Side-chain edits in an antibody Fv against acyl carrier protein

The target was acyl carrier protein from Actinomycetota: MNRSPTMPVPTNTEVLQAIREELDAIKVPGAQEATEDQTWQDLDVDSLDLVELVKALEDRFGVAIADGRLKAIKTVGDAVALVQELAAEGAVA

The starting heavy and light chains, each numbered sequentially, were: VH: QVQLVQSGAEVKKPGASVKVSCKASGYTFGNHSMHWVRQAPGQGLEWMGYILPAAGRTKYNEKFKGKATMTSDTSASTAYMELSSLRSDDTAVYYCARLRVSEGDAFDYWGQGTTVTVSS VL: DIVMTQSPSTLSASVGDRVTITCKASQSDWLLVAWYQQKPGKAPKLLISDLSTLESGVPSRFSGSGSGTEFTLTISSLQPDDFATYFCQQSSDTPYTFGQGTKLEIK

Modelled complex:
């Protein structure tokens, strides 16, 4: 489902909550308490989990995250920022 | 048209501070991260860090933590970088640059640069 | 940190020549690589993003390619406006890093 062109950029809280939900869906312990400063290693998220999370975020927020960007997504906060930046640039391009 | 206009050249003595501004126009300021890149005389380009104004998020190259402080004023569409405890090896041109993330992460617009000269 | 090493550091060429500038990364596949042109006293100008995507308004004689750890910028037929310094840059991992630059000079 495409995001509406009139939808605002998702808030920090909205994206963080989405990440928590997706981590919970893949059975990451402590997913619902995840914080922005935690690394994927802190959460025992491996590279396959991260790819799955990224795809879920792409679908939920209607954004495209290039594979070459994955290295720079080291913390939960990095993922939040990237989703917000991509949503702000918009899919209308 | 996207435009980034930086404040003018500065001459400072060692130990002083300087605050460089970067005023953005032609896009929604808070929705792109604003990056700072320095270029020492005759040298290459060195990434210093960024601010994402909408989120208030900053990230610094470890080399510049404690030296640089990046802030923004969304109502003025302006990013700032303050350099503290200036030394002669802080002499450089400092650029602001907007990151575009949707088409392969690149600095698509740059300010004209601000020359900071630190001399006794 | 990912180190980007450009070669050559200086390249002398004539108008009409085909030139290639190489950038080698110290690690890893799937890097996001961009290329910039810088003329004396001016800010860098984006030429190519994402290895090979030409920026709007950049002449089609510029092209980029690469895979693994090696990336190239090619100018198919050098023009007078192309004499400048060129930088590669990776934007896949912080700190973002630039190559040391290649100065393209008229022969």
């Amino acid at each position: 489902m495409n995001r509406s062109p009139t939808m605002p950029v998702p808030t920090n809280t909205e994206v963080l909550q989405a990440i928590r939900e997706e981590l919970d869906a893949i059975k990451v312990p402590g997913a619902q308490e995840a914080t922005e400063d935690q690394t994927w290693q802190d959460l025992d998220v491996d590279s396959l989990d991260l790819v799955e999370l990224v795809k879920a975020l792409e679908d939920r927020f209607g954004v495209a995250i290039a594979d070459g960007r994955l290295k720079a997504i080291k913390t939960v906060g990095d993922a939040v920022a990237l989703v917000q930046e991509l949503a702000a640039e918009g899919a209308v391009a | 048209q996207v435009q980034l206009v930086q404040s003018g050249a500065e001459v400072k003595k060692p130990g002083a501070s300087v605050k460089v501004s970067c005023k953005a126009s032609g896009y929604t300021f808070g929705n792109h991260s604003m990056h700072w890149v320095r270029q020492a005389p005759g040298q290459g380009l060195e990434w210093m860090g960024y601010i994402l104004p909408a989120a208030g998020r900053t990230k610094y190259n470890e080399k510049f933590k404690g030296k640089a402080t990046m802030t923004s004023d969304t109502s003025a569409s302006t990013a700032y970088m303050e350099l503290s405890s200036l030394r002669s090896d802080d002499t450089a041109v400092y650029y602001c640059a907007r990151l575009r993330v949707s088409e392969g992460d690149a600095f698509d617009y740059w300010g004209q640069g601000t020359t900071v000269t630190v001399s006794s | 940190d990912i180190v980007m090493t450009q070669s050559p550091s200086t390249l002398s060429a004539s108008v009409g020549d085909r030139v290639t500038i190489t950038c080698k990364a110290s690690q890893s596949d799937w890097l996001l690589v961009a290329w910039y042109q810088q003329k004396p006293g001016k800010a860098p100008k984006l030429l190519i993003s994402d290895l090979s995507t030409l920026e709007s308004g950049v002449p089609s004689r510029f092209s980029g390619s690469g895979s693994g750890t090696e990336f190239t910028l090619t100018i198919s037929s050098l023009q007078p406006d192309d004499f400048a310094t060129y930088f590669c840059q990776q934007s896949s991992d912080t700190p973002y890093t630039f190559g040391q630059g290649t100065k393209l000079e008229i022969k």

All structures and binding effects described here were predicted by computation, and none was measured.

The first mutant carried heavy S33D, in CDR-H1, and was predicted to bind far worse than the starting design. The serine had hydrogen-bonded to target E85 through both its backbone and its hydroxyl. With aspartate, the binder could not be placed reliably on the target, so there were no new contacts to compare. A likely cause was that a hydrogen-bond donor had become a negative charge beside a glutamate. The edit was dropped.

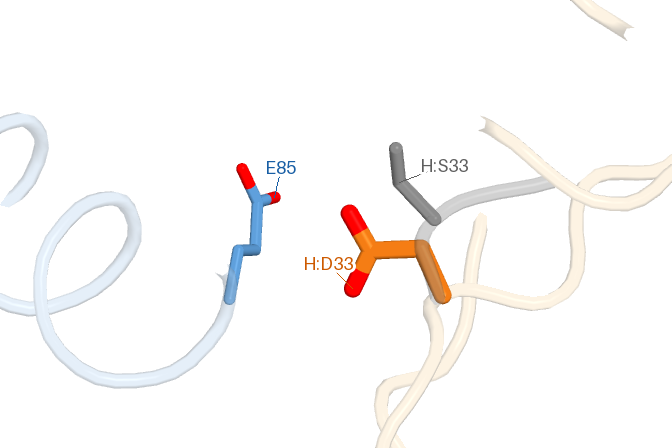
Heavy S33D beside target E85, with the old side chain in gray, the new one in orange and the target residue in blue. These views use one predicted model apiece and draw its polar contacts as dashes; a bond that most other predictions lack is treated as absent in the text.

With light T94Y, in CDR-L3, the binder was predicted to bind more readily than the starting design. The threonine had only grazed target K74, whereas the tyrosine packed against target A72. The larger ring probably reached a small nonpolar patch of helix that threonine had left uncovered. This mutant became the best design so far.

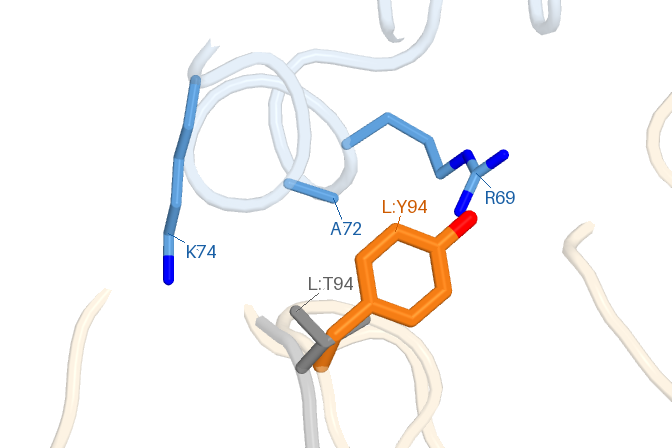
Light T94Y with target R69, A72 and K74.

Owing to light W30D, in CDR-L1, the modelled complex strengthened. The tryptophan had made glancing contact with target D67 and G68, and the aspartate did the same while also brushing target K71. Elsewhere, heavy R57 lost a hydrogen bond to the backbone of target G77. These contacts did not clearly explain the gain, although an acid near a lysine may have suited this edge better than a large, poorly packed ring. The edit was carried forward.

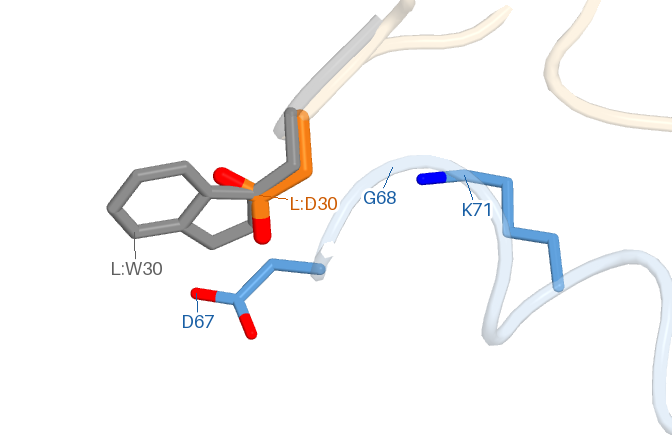
Light W30D with target D67, G68 and K71.

In the light D93E mutant, predicted binding was weaker than in the best design so far. Both acids at this CDR-L3 position lay against target K71 and formed a salt bridge with target K74, so the contacts alone did not account for the loss. The extra methylene of glutamate may have made the same bridge more costly to hold in place. Aspartate stayed.

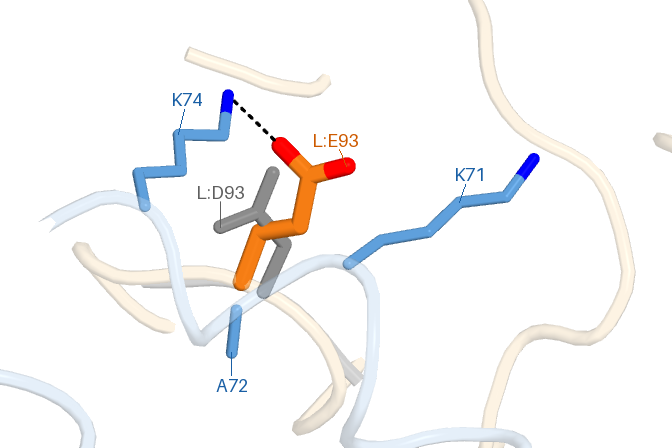
Light D93E with target K71, A72 and K74.

Heavy S33D, now made on the design carrying both accepted light-chain edits, lowered predicted affinity sharply. Here the serine only skimmed target E85, yet the mutant again gave no dependable model of the complex. This suggested that lost hydrogen bonds were not the whole explanation, and that an acid near target E85 was unfavorable in itself. Serine was retained.

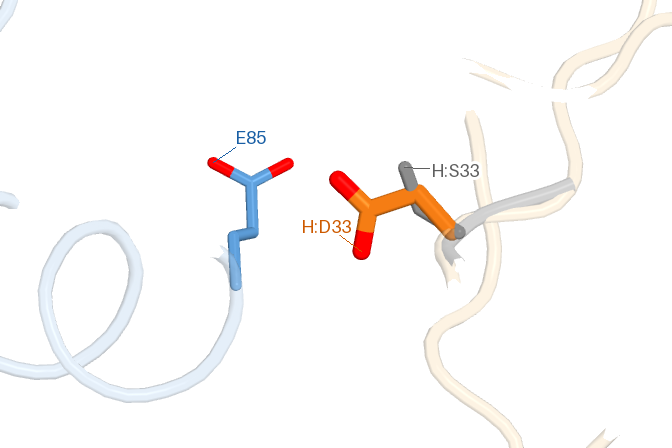
Heavy S33D near target E85, with the mutant laid onto the earlier design's pose.

When the binder carried heavy V101T, in CDR-H3, its expected affinity rose. The valine had packed against target E85, L86 and E89, with a backbone hydrogen bond to E89. The threonine kept that bond and the packing on E85 and L86, and exchanged the packing on E89 for a side-chain hydrogen bond. Threonine has nearly the shape of valine, with a hydroxyl in place of a methyl, so it probably filled the same space while giving the carboxylate a partner. Heavy R57 also gained a hydrogen bond to target N12. This mutant became the best design so far.

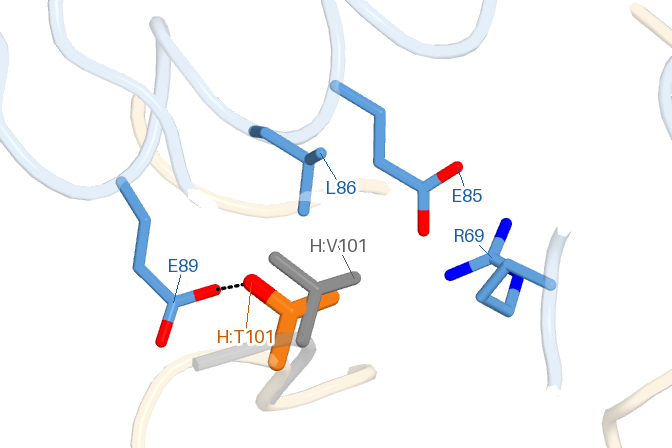
Heavy V101T with target R69, E85, L86 and E89.

Light D29A, in CDR-L1, was assessed next and was predicted to underperform the best design so far. The aspartate had made a backbone hydrogen bond to target K71, which the alanine hardly reached. Light S92 also lost its packing on that lysine, although heavy S33 gained a hydrogen bond to target E85. Alanine has the same backbone groups, so the acidic side chain may have helped by positioning the loop or attracting the lysine. The edit was set aside.

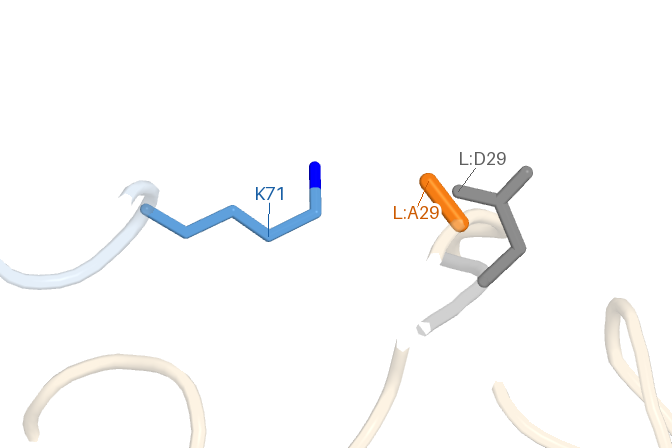
Light D29A with target K71.

With heavy R57L, in CDR-H2, the binder was predicted to bind about as before. The arginine had hydrogen-bonded to target N12 and Q84, formed a salt bridge with E36 and rested against A81. The leucine kept only the A81 contact, while heavy L52 gained packing on target A88. Exposed polar contacts compete with water, which may be why so well connected an arginine could be replaced at little cost. With no clear gain, the edit was not kept.

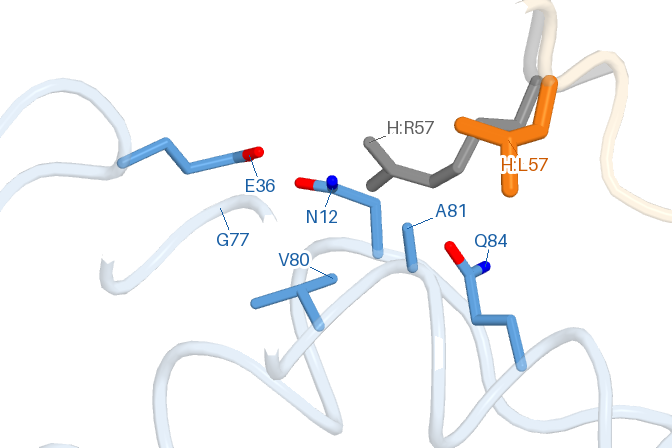
Heavy R57L with target N12, E36, G77, V80, A81 and Q84.

Owing to heavy L52Y, also in CDR-H2, the modelled complex weakened greatly. Tyrosine packed against target Q84 and E85 as leucine had, but its surroundings changed. Heavy N31 lost hydrogen bonds to the backbones of target E89 and A91, heavy A54 came away from target V9, and light D30 moved close to the like charge of target D67. Heavy S102 did gain packing on target E89. The bulkier ring probably shifted how the binder sat on the helix. Leucine stayed.

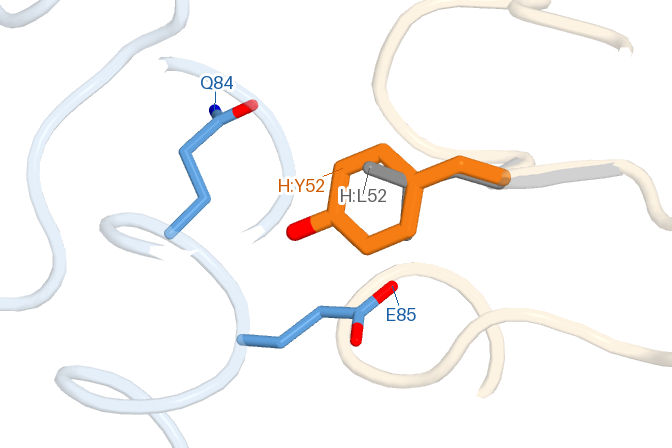
Heavy L52Y with target Q84 and E85, with the old binder laid onto the new pose.

In the light D93W mutant, computed binding was far weaker than in the best design so far. The tryptophan lay against target K71 and K74 but could not replace the aspartate's salt bridge to K74, and light S92 lost its packing on K71. New contacts from heavy S33, R57 and T101 to target E85, V80 and E89, respectively, did not compensate. Taken with the glutamate mutant, this suggested that both negative charge and short reach mattered beside these lysines. The edit was dropped.

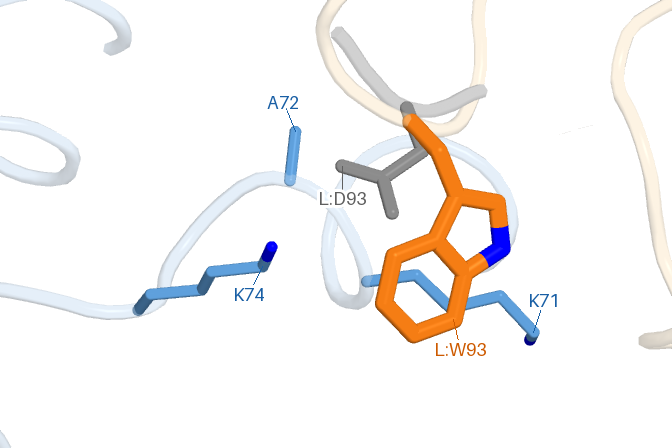
Light D93W with target K71, A72 and K74.

The effect of light S91W, in CDR-L3, was to lower predicted affinity. The serine had only brushed target R69, while the tryptophan made a backbone hydrogen bond to it. Heavy L99 gained packing on target E85, as did light L32 on target A66. However, heavy A55, T101 and D105 lost their packing on target Q84, E85 and R69, respectively. Making room for the large ring appeared to cost more than it returned, and serine was retained.

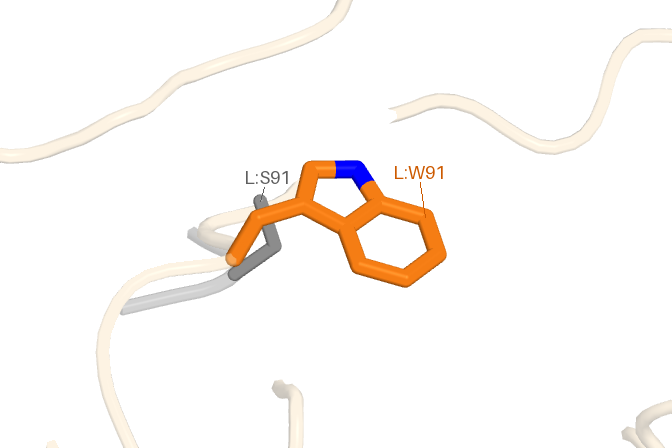
Light S91W, with no target residue close enough to be drawn.

When the binder carried light Y94W, its expected affinity fell. In the best design so far, the tyrosine packed on target A72 and hydrogen-bonded to target R69. The tryptophan merely grazed A72, and neither it nor light Y96 held a hydrogen bond to R69. This seemed to outweigh new contacts from heavy S33 to target E85 and from heavy L52 to target A88. Since tyrosine ranked above both a smaller and a larger residue, its shape and hydroxyl probably mattered more than bulk. Tyrosine stayed.

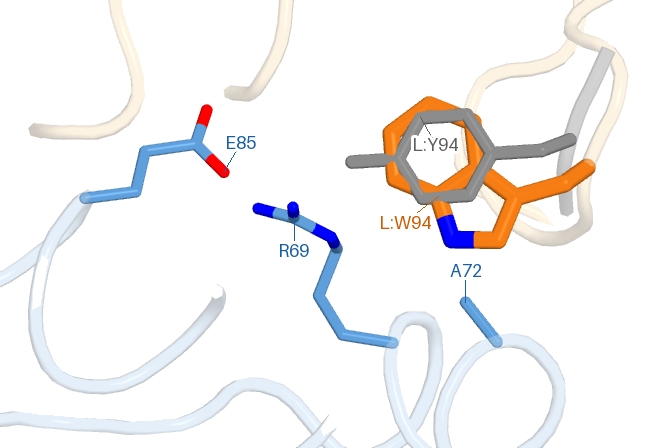
Light Y94W with target R69, A72 and E85.

Heavy G30D, in CDR-H1, was assessed and was predicted to perform much like the best design so far. Glycine and aspartate alike made only marginal contact with target A88, so this rim position appeared to have room for a side chain but no partner for it. Light Y96 lost its hydrogen bond to target R69 without evident cost. The edit was not carried forward.

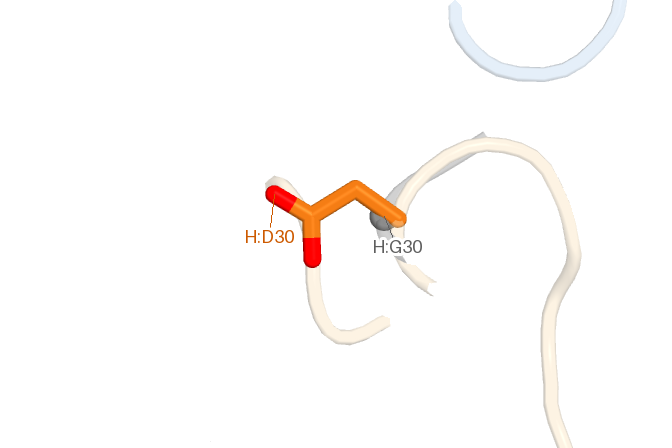
Heavy G30D, with no target residue near enough to be shown.

With heavy R57T, the binder was expected to bind about as readily as before. The short threonine gave up the arginine's hydrogen bonds, salt bridge and packing, and only just reached target Q84. Heavy L52 gained packing on target A88, while light S92 lost it on target K71. Like the leucine mutant, this implied that the arginine's contacts added little net benefit. The best design so far was unchanged.

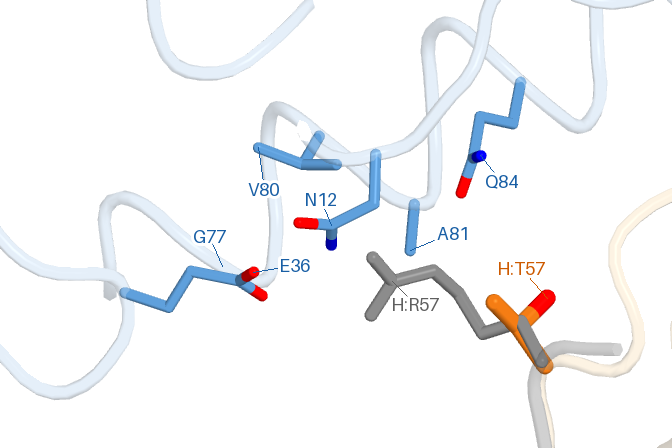
Heavy R57T with target N12, E36, G77, V80, A81 and Q84.

Owing to heavy D105Y, in CDR-H3, the modelled complex strengthened. The aspartate had packed on target R69 and formed a salt bridge with it. The tyrosine gave up that bridge but lay across target R69, E85 and L86 and hydrogen-bonded to E85. Heavy T101 gained packing on target E89 and light S91 gained a backbone hydrogen bond to target R69, while heavy S102 lost its hydrogen bonds to E89. Broader packing, perhaps helped by removing a negative charge near the target's glutamates, probably outweighed the lost bridge. This mutant became the best design so far.

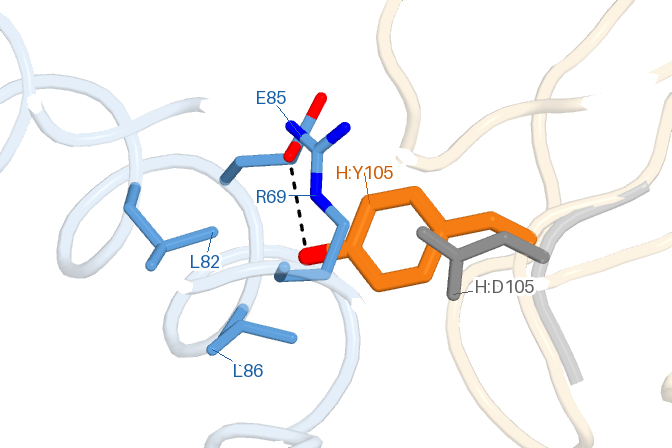
Heavy D105Y with target R69, L82, E85 and L86.

In the heavy L52Y mutant of this new design, predicted binding was weaker than in the best design so far. Either side chain again packed on target Q84 and E85. Heavy S102 regained a backbone hydrogen bond to target E89, and heavy Y105 reached target L82. Against that, heavy N31 lost its backbone bond with target E89, and heavy A54 and A55 came away from target V9 and Q84. The repeated losses at heavy N31 and A54 supported the idea that the ring displaced its neighbors. The edit was dropped.

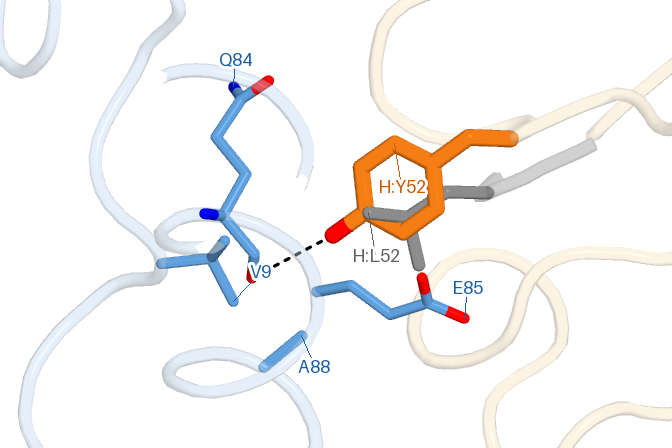
Heavy L52Y with target V9, Q84, E85 and A88.

When the binder carried heavy R57N, its expected affinity held roughly steady. In place of the arginine's polar network, the asparagine made only faint contact with target A81 and Q84. Heavy L52 lost packing on target E85, as did heavy A55 on target Q84. The contacts did not explain why these losses cost so little, but the result matched the tolerance seen with leucine and threonine. Arginine stayed.

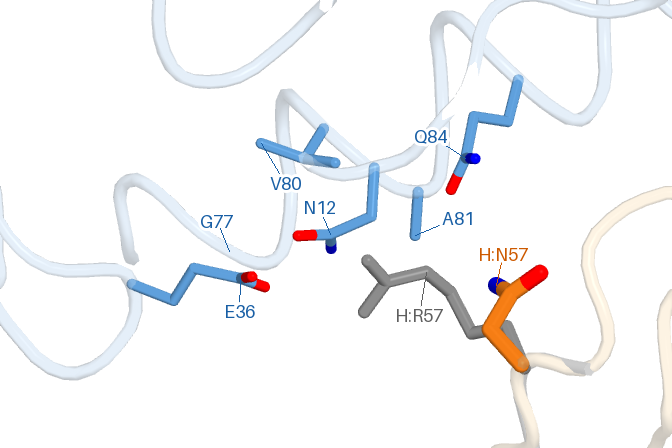
Heavy R57N with target N12, E36, G77, V80, A81 and Q84.

The best design overall combined light T94Y, light W30D, heavy V101T and heavy D105Y. It was predicted to bind far better than the starting design, and its interface was modelled with confidence.

Its sequences were: VH: QVQLVQSGAEVKKPGASVKVSCKASGYTFGNHSMHWVRQAPGQGLEWMGYILPAAGRTKYNEKFKGKATMTSDTSASTAYMELSSLRSDDTAVYYCARLRTSEGYAFDYWGQGTTVTVSS VL: DIVMTQSPSTLSASVGDRVTITCKASQSDDLLVAWYQQKPGKAPKLLISDLSTLESGVPSRFSGSGSGTEFTLTISSLQPDDFATYFCQQSSDYPYTFGQGTKLEIK

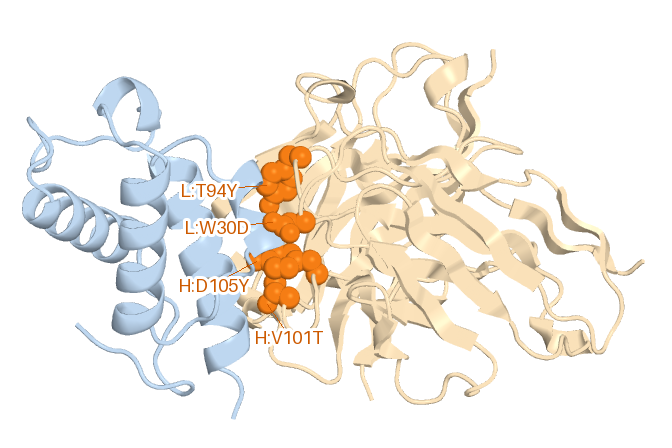
The whole final complex, with the target in pale blue, the binder in pale orange and the side chains that differ from the start as orange spheres.

Along the acidic target helix bearing E85 and E89, the predictions favored uncharged side chains able to pack or donate hydrogen bonds. These were threonine at heavy 101, serine at heavy 33 and tyrosine at heavy 105, which also reached target R69. Leucine at heavy 52 covered target Q84 and E85 while leaving the contacts of heavy N31 and A54 intact. Along the basic stretch of target R69, K71 and K74, they favored tyrosine at light 94 and aspartate at light 29, 30 and 93, the last forming a salt bridge with K74.

Heavy 57 tolerated every replacement tried despite its many contacts, and heavy 30 tolerated an acid. The predictions weighed most strongly against aspartate at heavy 33, tryptophan at light 93 and tyrosine at heavy 52. They also favored avoiding tryptophan at light 30, 91 and 94, alanine at light 29 and the longer acid at light 93.